# Shaping a minibinder's interface with LPP20

The target is the LPP20 lipoprotein from Bacteroidota, possibly a single domain of it: MKSNLRGLIRSGAILGSFIIAFSACKSKKNAATPIEKNSGAVELTVPFSSKEFYSDKESFRAKSSGNSPDQPTARKIALQNAKSEMAGLIQTTIKKVTDQYTQQRTVGNQADFNNKFEELAREVTNQELVDVRVIGEKLFKEQNNTYTYWIAIEANKQTVMNGIDKGVANNKKIEQDYDKKKFEEIFNAEMDKLAKERGGN

The starting design is a 76-residue minibinder: MKKVDIKDVRLFRLPDGSYLLVIRLADTGEEVYAYLDLSELVKFLPKLINIYPGVRTVVEYDPETQTIARVYREDQ

The predicted pose of the binder on its target:
């Protein structure tokens, strides 16, 4: 007797699966997968999926796309979107480093320190984004006769760190609580983790 | 609806010019699916391929139909 549990099969079927629910019974899919239903489907390479387009110990990297009937407009949109992704990446990294720093060290007012570093992170990020390096571009013509641009960009970690150091030097309250060596140690450790996470999606 | 981390992503162009996004779930290895037009693809694919420290991309999906309802970023 076939089970009425057709369709979605969970990997946790270790229980009794050898016993019988499928003893001489064959497990069969209830319905074709979307790939099987679409026999004319063509697999595409996801843009910028190779290792050099992900962040590493030395570089922040981000990528995005834009679409327009006009090629220059599609590229402008793609670059703006890639910069937005880069901004999120850099600011999230600085926030995480700052949170770890304040967990490991006593600062005068932690809320003020964190708020000032959020402000600093935005300033450093905006400065870095003025002149990012484009490390890859791909242009696709779509069936609807519009263009999709993909752009990958890169920002240097040390330049971001240098911007942080300059911003701290201009704020005496933060400077009192800022241990550059410790902050950089935490920052570098975070970049090492980020480089290793590239292996998982 | 279930929320699960992503293991990998595959992308297909369909004969009608739309796209099929296939996401493999990290915990079970199951595949979940979304049919996307171009505007949806351009919006969602960058969320899947840019990696932020301490932030993960999460898929909400319908386990009966294996279809994706939402993709978003979540702090860890």
């Amino acid at each position: 007797m076939k089970s009425n549990l057709r369709g979605l099969i969970r990997s946790g079927a270790i229980l009794g699966s050898f016993i019988i629910a499928f003893s001489a019974c064959k497990s069969k899919k209830n319905a074709a997968t979307p790939i099987e239903k679409n026999s004319g489907a063509v697999e595409l390479t996801v843009p910028f999926s190779s290792k050099e387009f992900y962040s590493d110990k030395e570089s922040f990297r981000a990528k995005s796309s834009g679409n327009s009937p006009d090629q220059p407009t599609a590229r402008k949109i793609a670059l703006q979107n890639a910069k937005s992704e880069m901004a999120g990446l850099i600011q999230t990294t600085i926030k995480k480093v700052t949170d770890q720093y304040t967990q490991q060290r006593t600062v005068g007012n932690q809320a003020d320190f964190n708020n000032k570093f959020e402000e600093l992170a935005r300033e450093v990020t905006n400065q870095e984004l003025v002149d990012v390096r484009v490390i890859g571009e791909k242009l696709f013509k779509e069936q609807n006769n519009t263009y999709t641009y993909w752009i990958a960009i890169e920002a240097n970690k040390q330049t971001v760190m240098n911007g942080i150091d300059k911003g701290v030097a201009n704020n005496k309250k933060i400077e009192q609580d800022y241990d550059k060596k410790k902050f950089e140690e935490i920052f570098n450790a975070e970049m090492d983790k980020l480089a290793k996470e590239r292996g998982g999606n | 609806m279930k929320k699960v981390d992503i293991k990998d992503v595959r992308l297909f162009r369909l004969p009608d010019g739309s796209y099929l996004l296939v996401i493999r779930l990290a915990d079970t290895g199951e595949e979940v699916y979304a049919y996307l037009d171009l505007s949806e693809l351009v919006k969602f694919l960058p969320k899947l391929i840019n990696i932020y420290p301490g932030v993960r991309t999460v898929v909400e999906y319908d386990p009966e139909t294996q279809t994706i309802a939402r993709v978003y970023r979540e702090d860890q």

The site has three main parts. The binder's second strand pairs with the backbone of target V42 and L44. Its helix lies across a target sheet bearing K63, S65 and W150, and the following loop meets the target's helices around E85, T92 and L194.

All structures and outcomes here are computational predictions, untested by experiment. Each trial mutates the running best, initially the starting design.

## The helix and its surroundings

Trial 1 combines L14K, E30N, V42L and N50Q, and ranks far worse. In the starting binder, L14 touches target N38 and A41, V42 meets target S65, and N50 hydrogen-bonds to the backbone of target K63, while E30 has no stable partner. A longer amide at position 50 could misplace that bond, but the variant cannot be placed reliably, so the cause stays open.

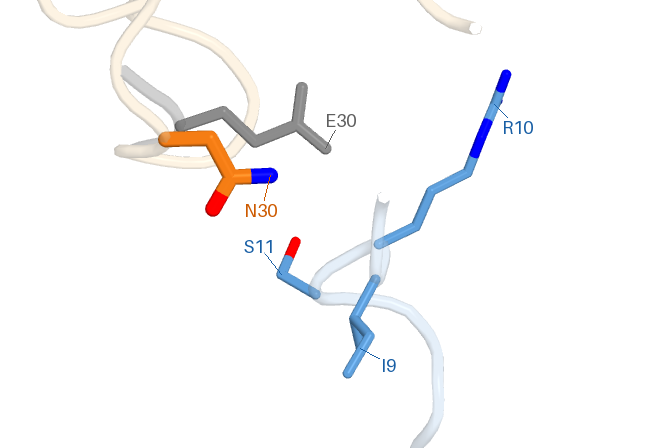
E30N overlaid on the earlier pose, with the old side chain gray, the new one orange and target I9, R10 and S11 blue. These views use one predicted model apiece and draw its polar contacts as dashes; a bond that most other predictions lack is treated as absent in the text.

Trial 2 makes P46L alone, and the design is expected to be a much weaker binder. The helix proline nestles against target S64 and W150, and with leucine no dependable pose emerges. Although leucine usually suits helices better, this spot probably needs the compact ring or the local shape it imposes.

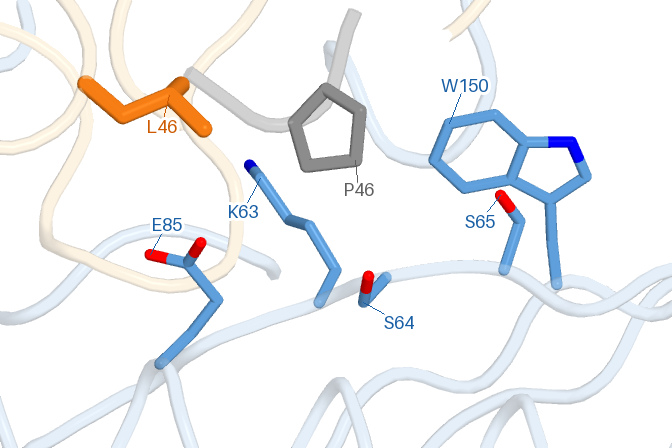
P46L overlaid on the earlier pose, near target S64, S65 and W150.

With D16Y, L48Q, E64H and Q66N in trial 3, the modelled interface deteriorates sharply. The original residues at most graze the target, so their contacts do not explain why the pose becomes uncertain. Replacing a helix leucine with polar glutamine might disturb the binder's own fold.

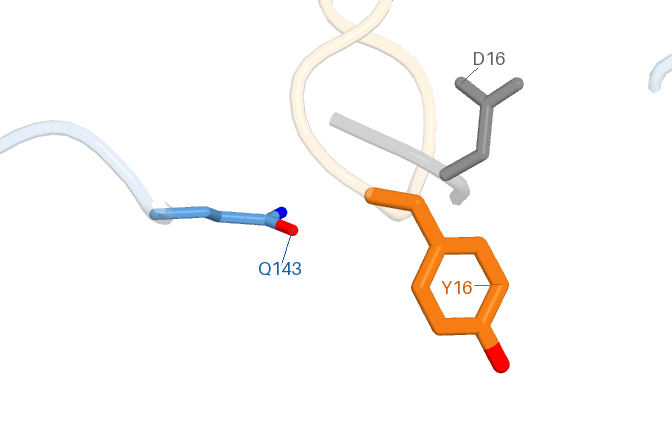
D16Y overlaid on the earlier pose, beside target Q143.

## The paired strand and its neighbours

Trial 4 introduces I6E, L11S, Y19V and L20M, and ranks far worse. Binder L11 and Y19 originally flank target L44, Y19 hydrogen-bonds to target E142, and L20 covers target P34 and I35. The new pose is unreliable, but serine and valine would offer L44 less surface, and valine cannot make tyrosine's hydrogen bond.

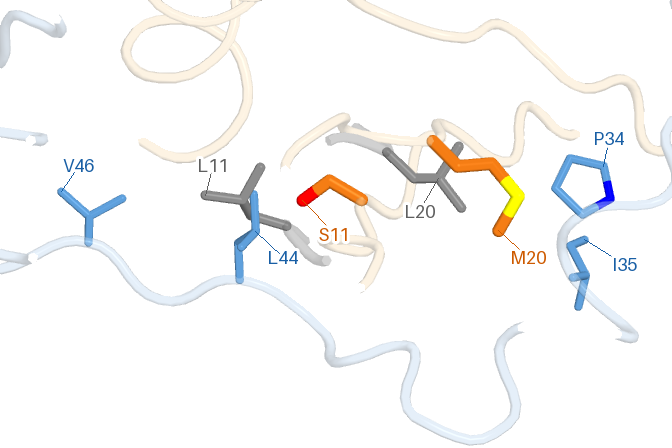
L11S and L20M with target P34, I35, L44 and V46.

F12H, I49V and P53Q make up trial 5, which is expected to bind much more weakly. Each alters a nonpolar contact: binder F12 with target I35 and V42, I49 with target V46 and W150, and P53 with target T93 and L194. Smaller or more polar replacements plausibly fit these surfaces less well, though no trustworthy pose shows it.

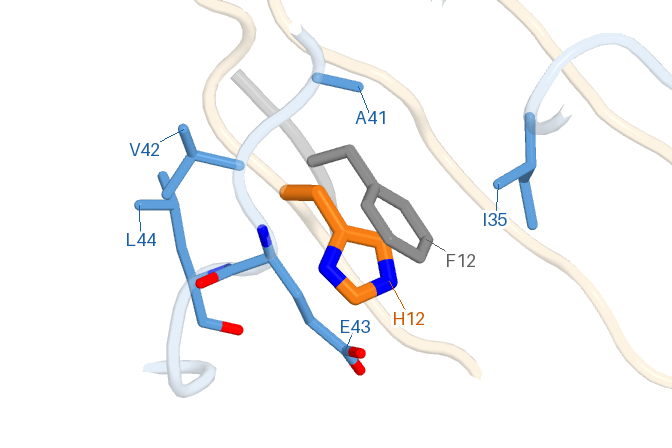
F12H overlaid on the earlier pose, among target I35, A41, V42 and E43.

Trial 6 brings L11F, R13T, Y52F and T65S, and the modelled interface deteriorates greatly, leaving the pose uncertain. Binder L11 and R13 originally make the backbone pairing with target L44 and V42, while Y52 hydrogen-bonds to both the side chain and backbone of target E85. Phenylalanine lacks tyrosine's hydroxyl, a likely cost, but the strand mutations may matter too.

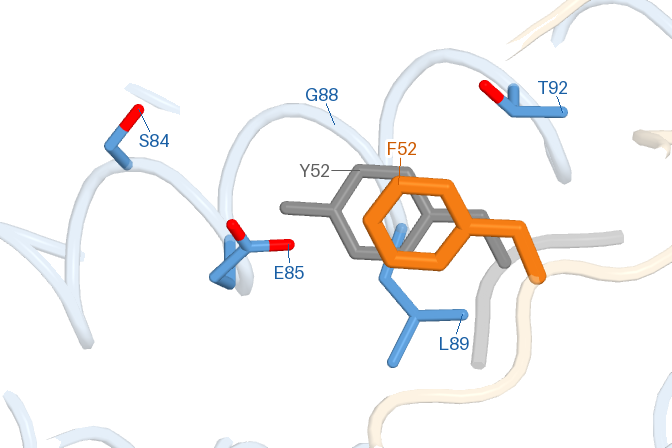
Y52F with target E85, G88, L89 and T92.

## The helix end and the adjoining loop

In trial 7, K7A, V42D, I49P and N50D rank far worse, with no credible placement on the target. Binder I49 had rested against target V46, K63 and W150, and proline there could distort the helix. Aspartate at position 50 might also repel target E85, which the neutral asparagine touches.

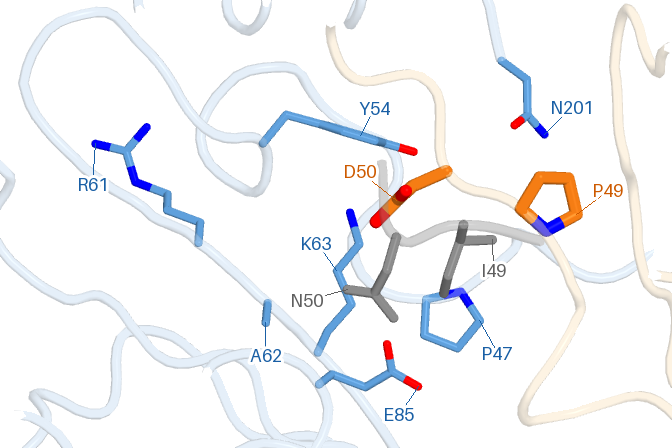
N50D and I49P overlaid on the earlier pose, near target Y54, K63 and E85.

Trial 8 tests L11A, L45N and Y52M, and the result is expected to be a far weaker binder. In the shifted pose, binder A11 keeps the backbone bond to target L44, but N45 loses target V46. Binder M52 still touches target G88 and L89, while giving up T92 and the hydrogen bonds to E85. Thinner nonpolar packing and the missing polar anchor probably both contribute.

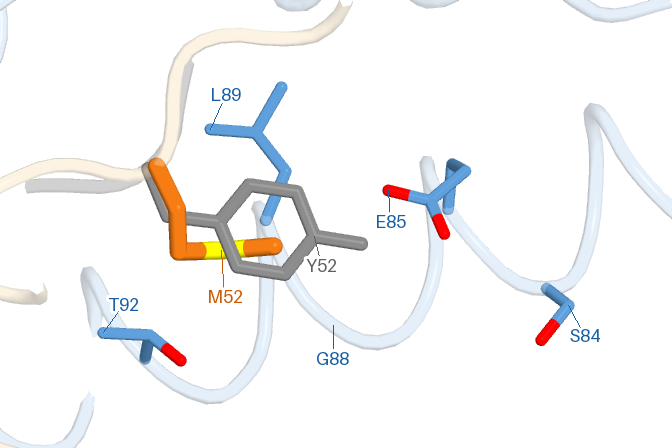
Y52M with target E85, G88, L89 and T92.

L20F, E30R, Y52F and P53I follow in trial 9 and rank far worse. The hydroxyl that binder Y52 offers target E85 is again removed, now alongside the proline that probably shapes this loop against the target's helices. The pose is too uncertain to interpret, and the starting design remains the running best.

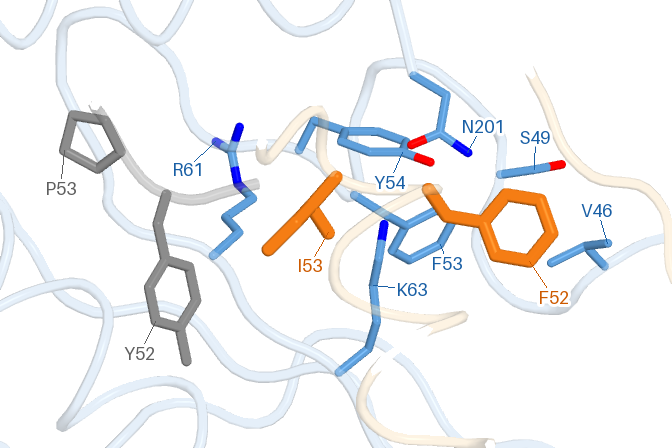
Y52F and P53I overlaid on the earlier pose, with target F53, Y54, R61 and K63.

Trial 10 makes V55K alone, and the modelled interface improves. On the binder's fifth strand, valine only brushes target T92, whereas lysine lies against it, presumably because its long chain reaches farther while the charged tip can stay in water. The pose shifts and sheds some contacts, including binder L14 with target A41 and I51 with target E197, so a gain need not preserve every contact. V55K is carried forward.

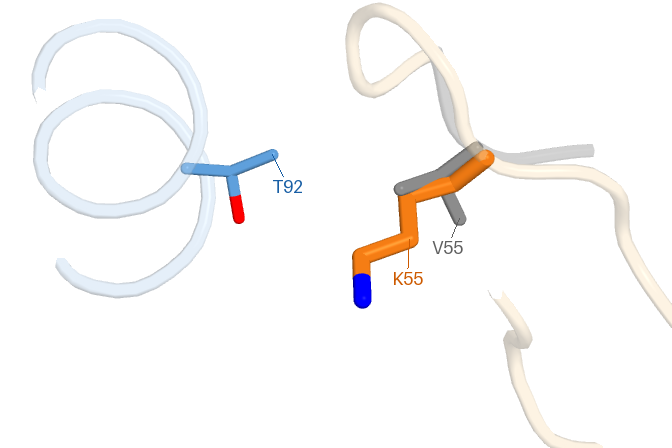
V55K beside target T92.

With V42Q in trial 11, the design ranks about the same. The helix valine touches target S65 and bonds to it through the backbone. Glutamine also hydrogen-bonds to S65 and extends to target N67 as the pose shifts. This polar patch seems to accept either residue, and the mutation is not kept.

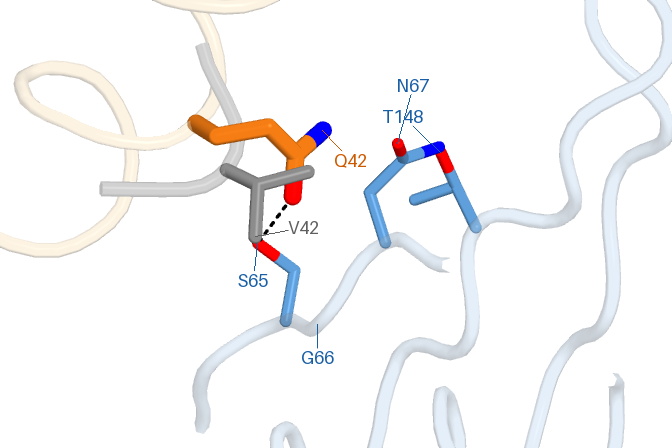
V42Q with target S65, G66, N67 and T148.

## The strand and loop on either side of the helix

Trial 12 combines R10K, R13S, Y19H and P53M, and is expected to bind far more weakly. In the running best, R10 forms a salt bridge with target E43, R13 and Y19 touch target L44, and P53 meets target T92, T93 and L194. Lysine preserves the charge, so reduced cover of L44 or a looser loop seem likelier causes, though there is no reliable pose to check.

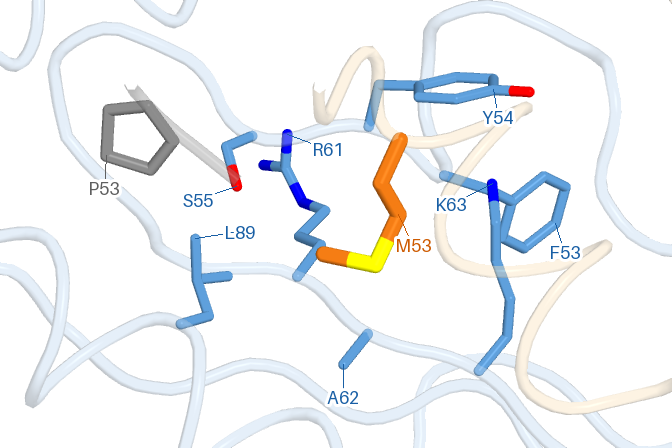
P53M overlaid on the earlier pose, with target Y54, R61, K63 and L89.

R13I, V42Q and I51F come together in trial 13, which ranks better. Binder I13 retains arginine's contacts with target V42 and L44, and Q42 again meets target S65 and N67. Binder F51 keeps target Y54 and R198 as partners, and an aromatic ring may suit their flat groups better than isoleucine does. The pose shifts, adding a backbone hydrogen bond from binder K7 to target R198. V42Q was neutral alone, which points to the other mutations or the combination. All three join the running best.

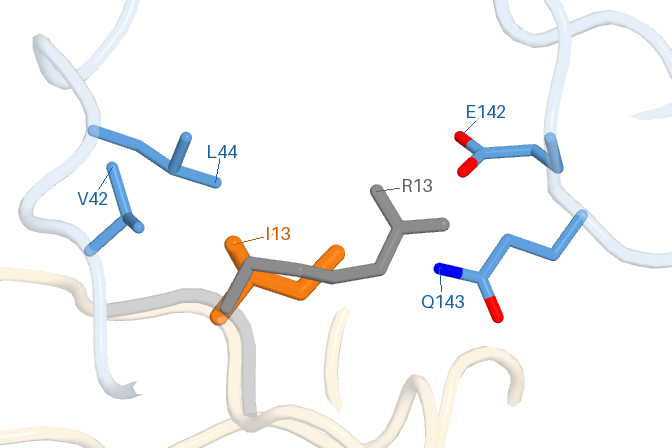
R13I with target V42, L44, E142 and Q143.

Under F12L, L14Y and P53R in trial 14, the modelled interface deteriorates severely and no convincing pose remains. Binder F12 and L14 had covered the target stretch from I35 to E43, and P53 had sat against target T93 and L194. A long, charged arginine may fit poorly there, but its effect cannot be separated from the reshaped strand.

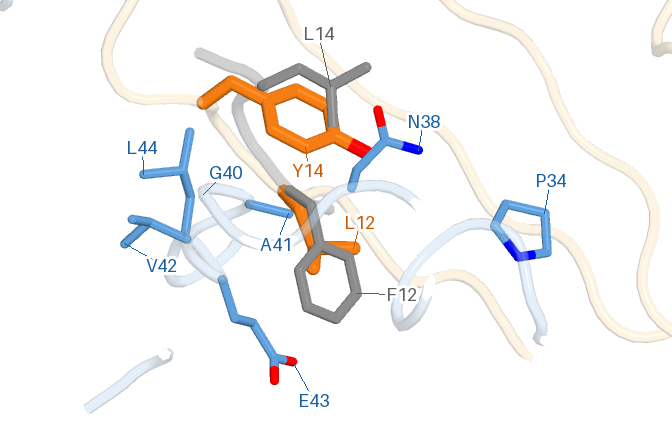
F12L and L14Y overlaid on the earlier pose, near target N38, A41, V42 and E43.

Trial 15 makes I13E, G17A and I49Q, and ranks worse. As the pose shifts, binder E13 and A17 both engage target Q143. Binder Q49 gains a hydrogen bond to target Y54 but leaves K63 and W150, and binder K7 loses its bond to target R198. The new polar contacts apparently do not repay these losses.

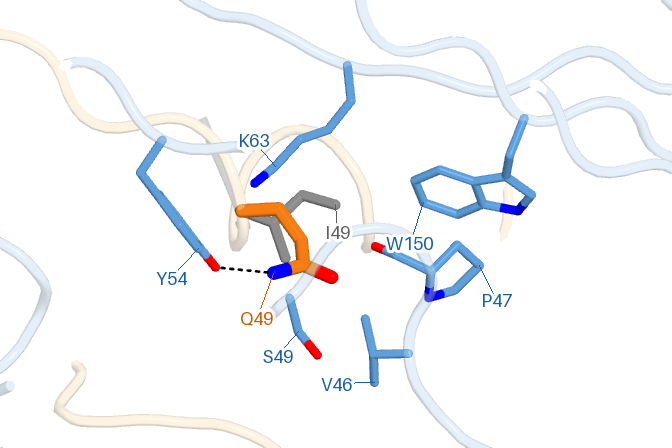
I49Q among target V46, Y54, K63 and W150.

D8E, F12L, L38A and R73V, in trial 16, give what is expected to be a much weaker binder. Binder L12 no longer reaches target I35, and V73 cannot form arginine's salt bridge with target E85. Binder A38 still touches target E142, but nearby Q42 loses target S65 and N67. Losses across several parts of the site probably add up.

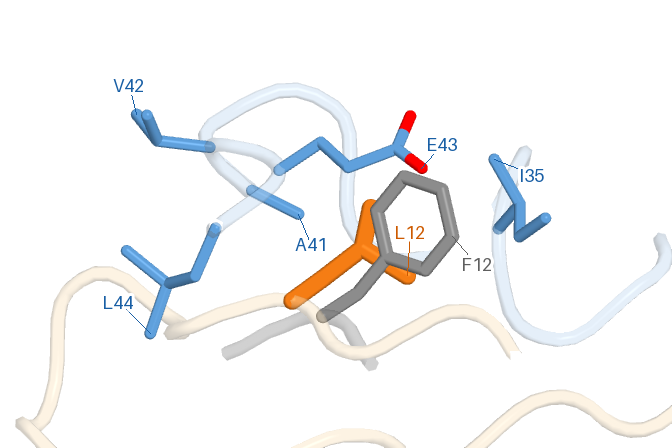
F12L with target I35, A41, V42 and E43.

Trial 17 applies I13Y, Y35V, F51Q and Y52Q, and ranks far worse. In a shifted pose, binder Y13 gains a hydrogen bond to target Q143. However, binder Q51 trades target Y54 and R198 for E197 and G199, and Q52 retains only target T92, losing the bonds to E85. Flexible amides seem poor substitutes for the loop's aromatic rings.

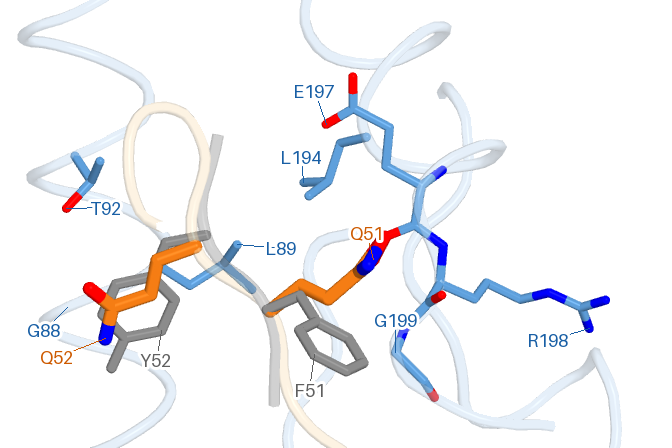
F51Q and Y52Q with target L89, T92, E197, R198 and G199.

With I6F, I13R, L25A and E30Q in trial 18, the modelled interface improves. The restored binder R13 keeps the contacts with target V42 and L44, and its long polar side chain now lies against target Q143 and hydrogen-bonds to it. Binder F6 preserves a backbone bond to target R198, while A25 and Q30 have no stable target partners. Arginine may help, but glutamate and tyrosine also reached Q143 in variants that ranked worse, so that bond alone guarantees nothing. All four mutations are kept.

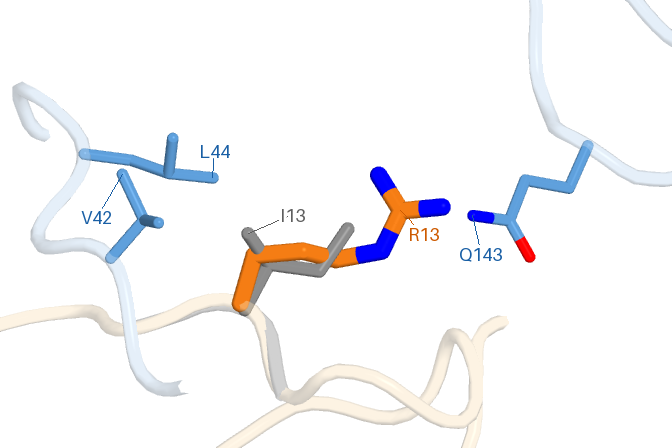
I13R with target V42, L44 and Q143, the old binder overlaid on the new pose.

## The whole interface

The overall best is the design from trial 18: MKKVDFKDVRLFRLPDGSYLLVIRAADTGQEVYAYLDLSELQKFLPKLINFYPGKRTVVEYDPETQTIARVYREDQ

It differs from the start by I6F, L25A, E30Q, V42Q, I51F and V55K. It ranks far better than the starting design, and its interface is predicted with confidence.

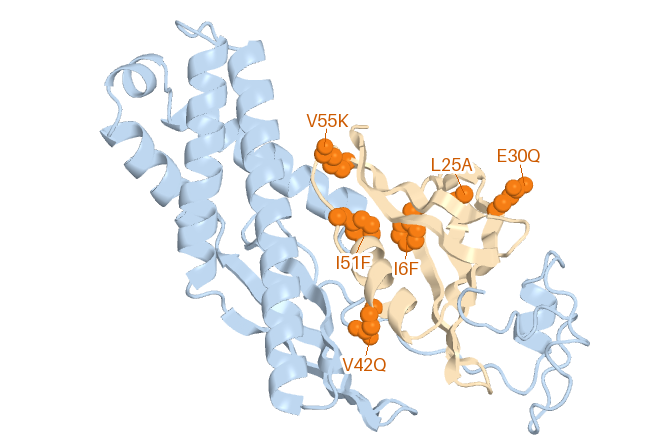
The final complex, with the target pale blue, the binder pale orange and side chains that differ from the start as orange spheres.

Along the strand, the predictions favor backbone pairing from binder positions 11 and 13 to target L44 and V42, supported by nonpolar L11, aromatic F12 and a positive R10 opposite target E43. On the helix, they favor compact P46 and hydrophobic L45 and I49 against target W150, while position 42 accepts valine or glutamine.

Around the loop, they favor N50 bonded to the backbone of target K63, a large nonpolar residue at 51 and proline at 53. Binder Y52 and R73 supply the hydroxyl and positive charge that suit target E85, and K55 supplies the reach to target T92.

The predictions argue against leucine at binder position 46, polar replacements facing target W150, and giving up binder F12, Y52 or P53. Only P46L, V55K and V42Q were tried alone, so the other preferences are inferences from contacts and grouped mutations.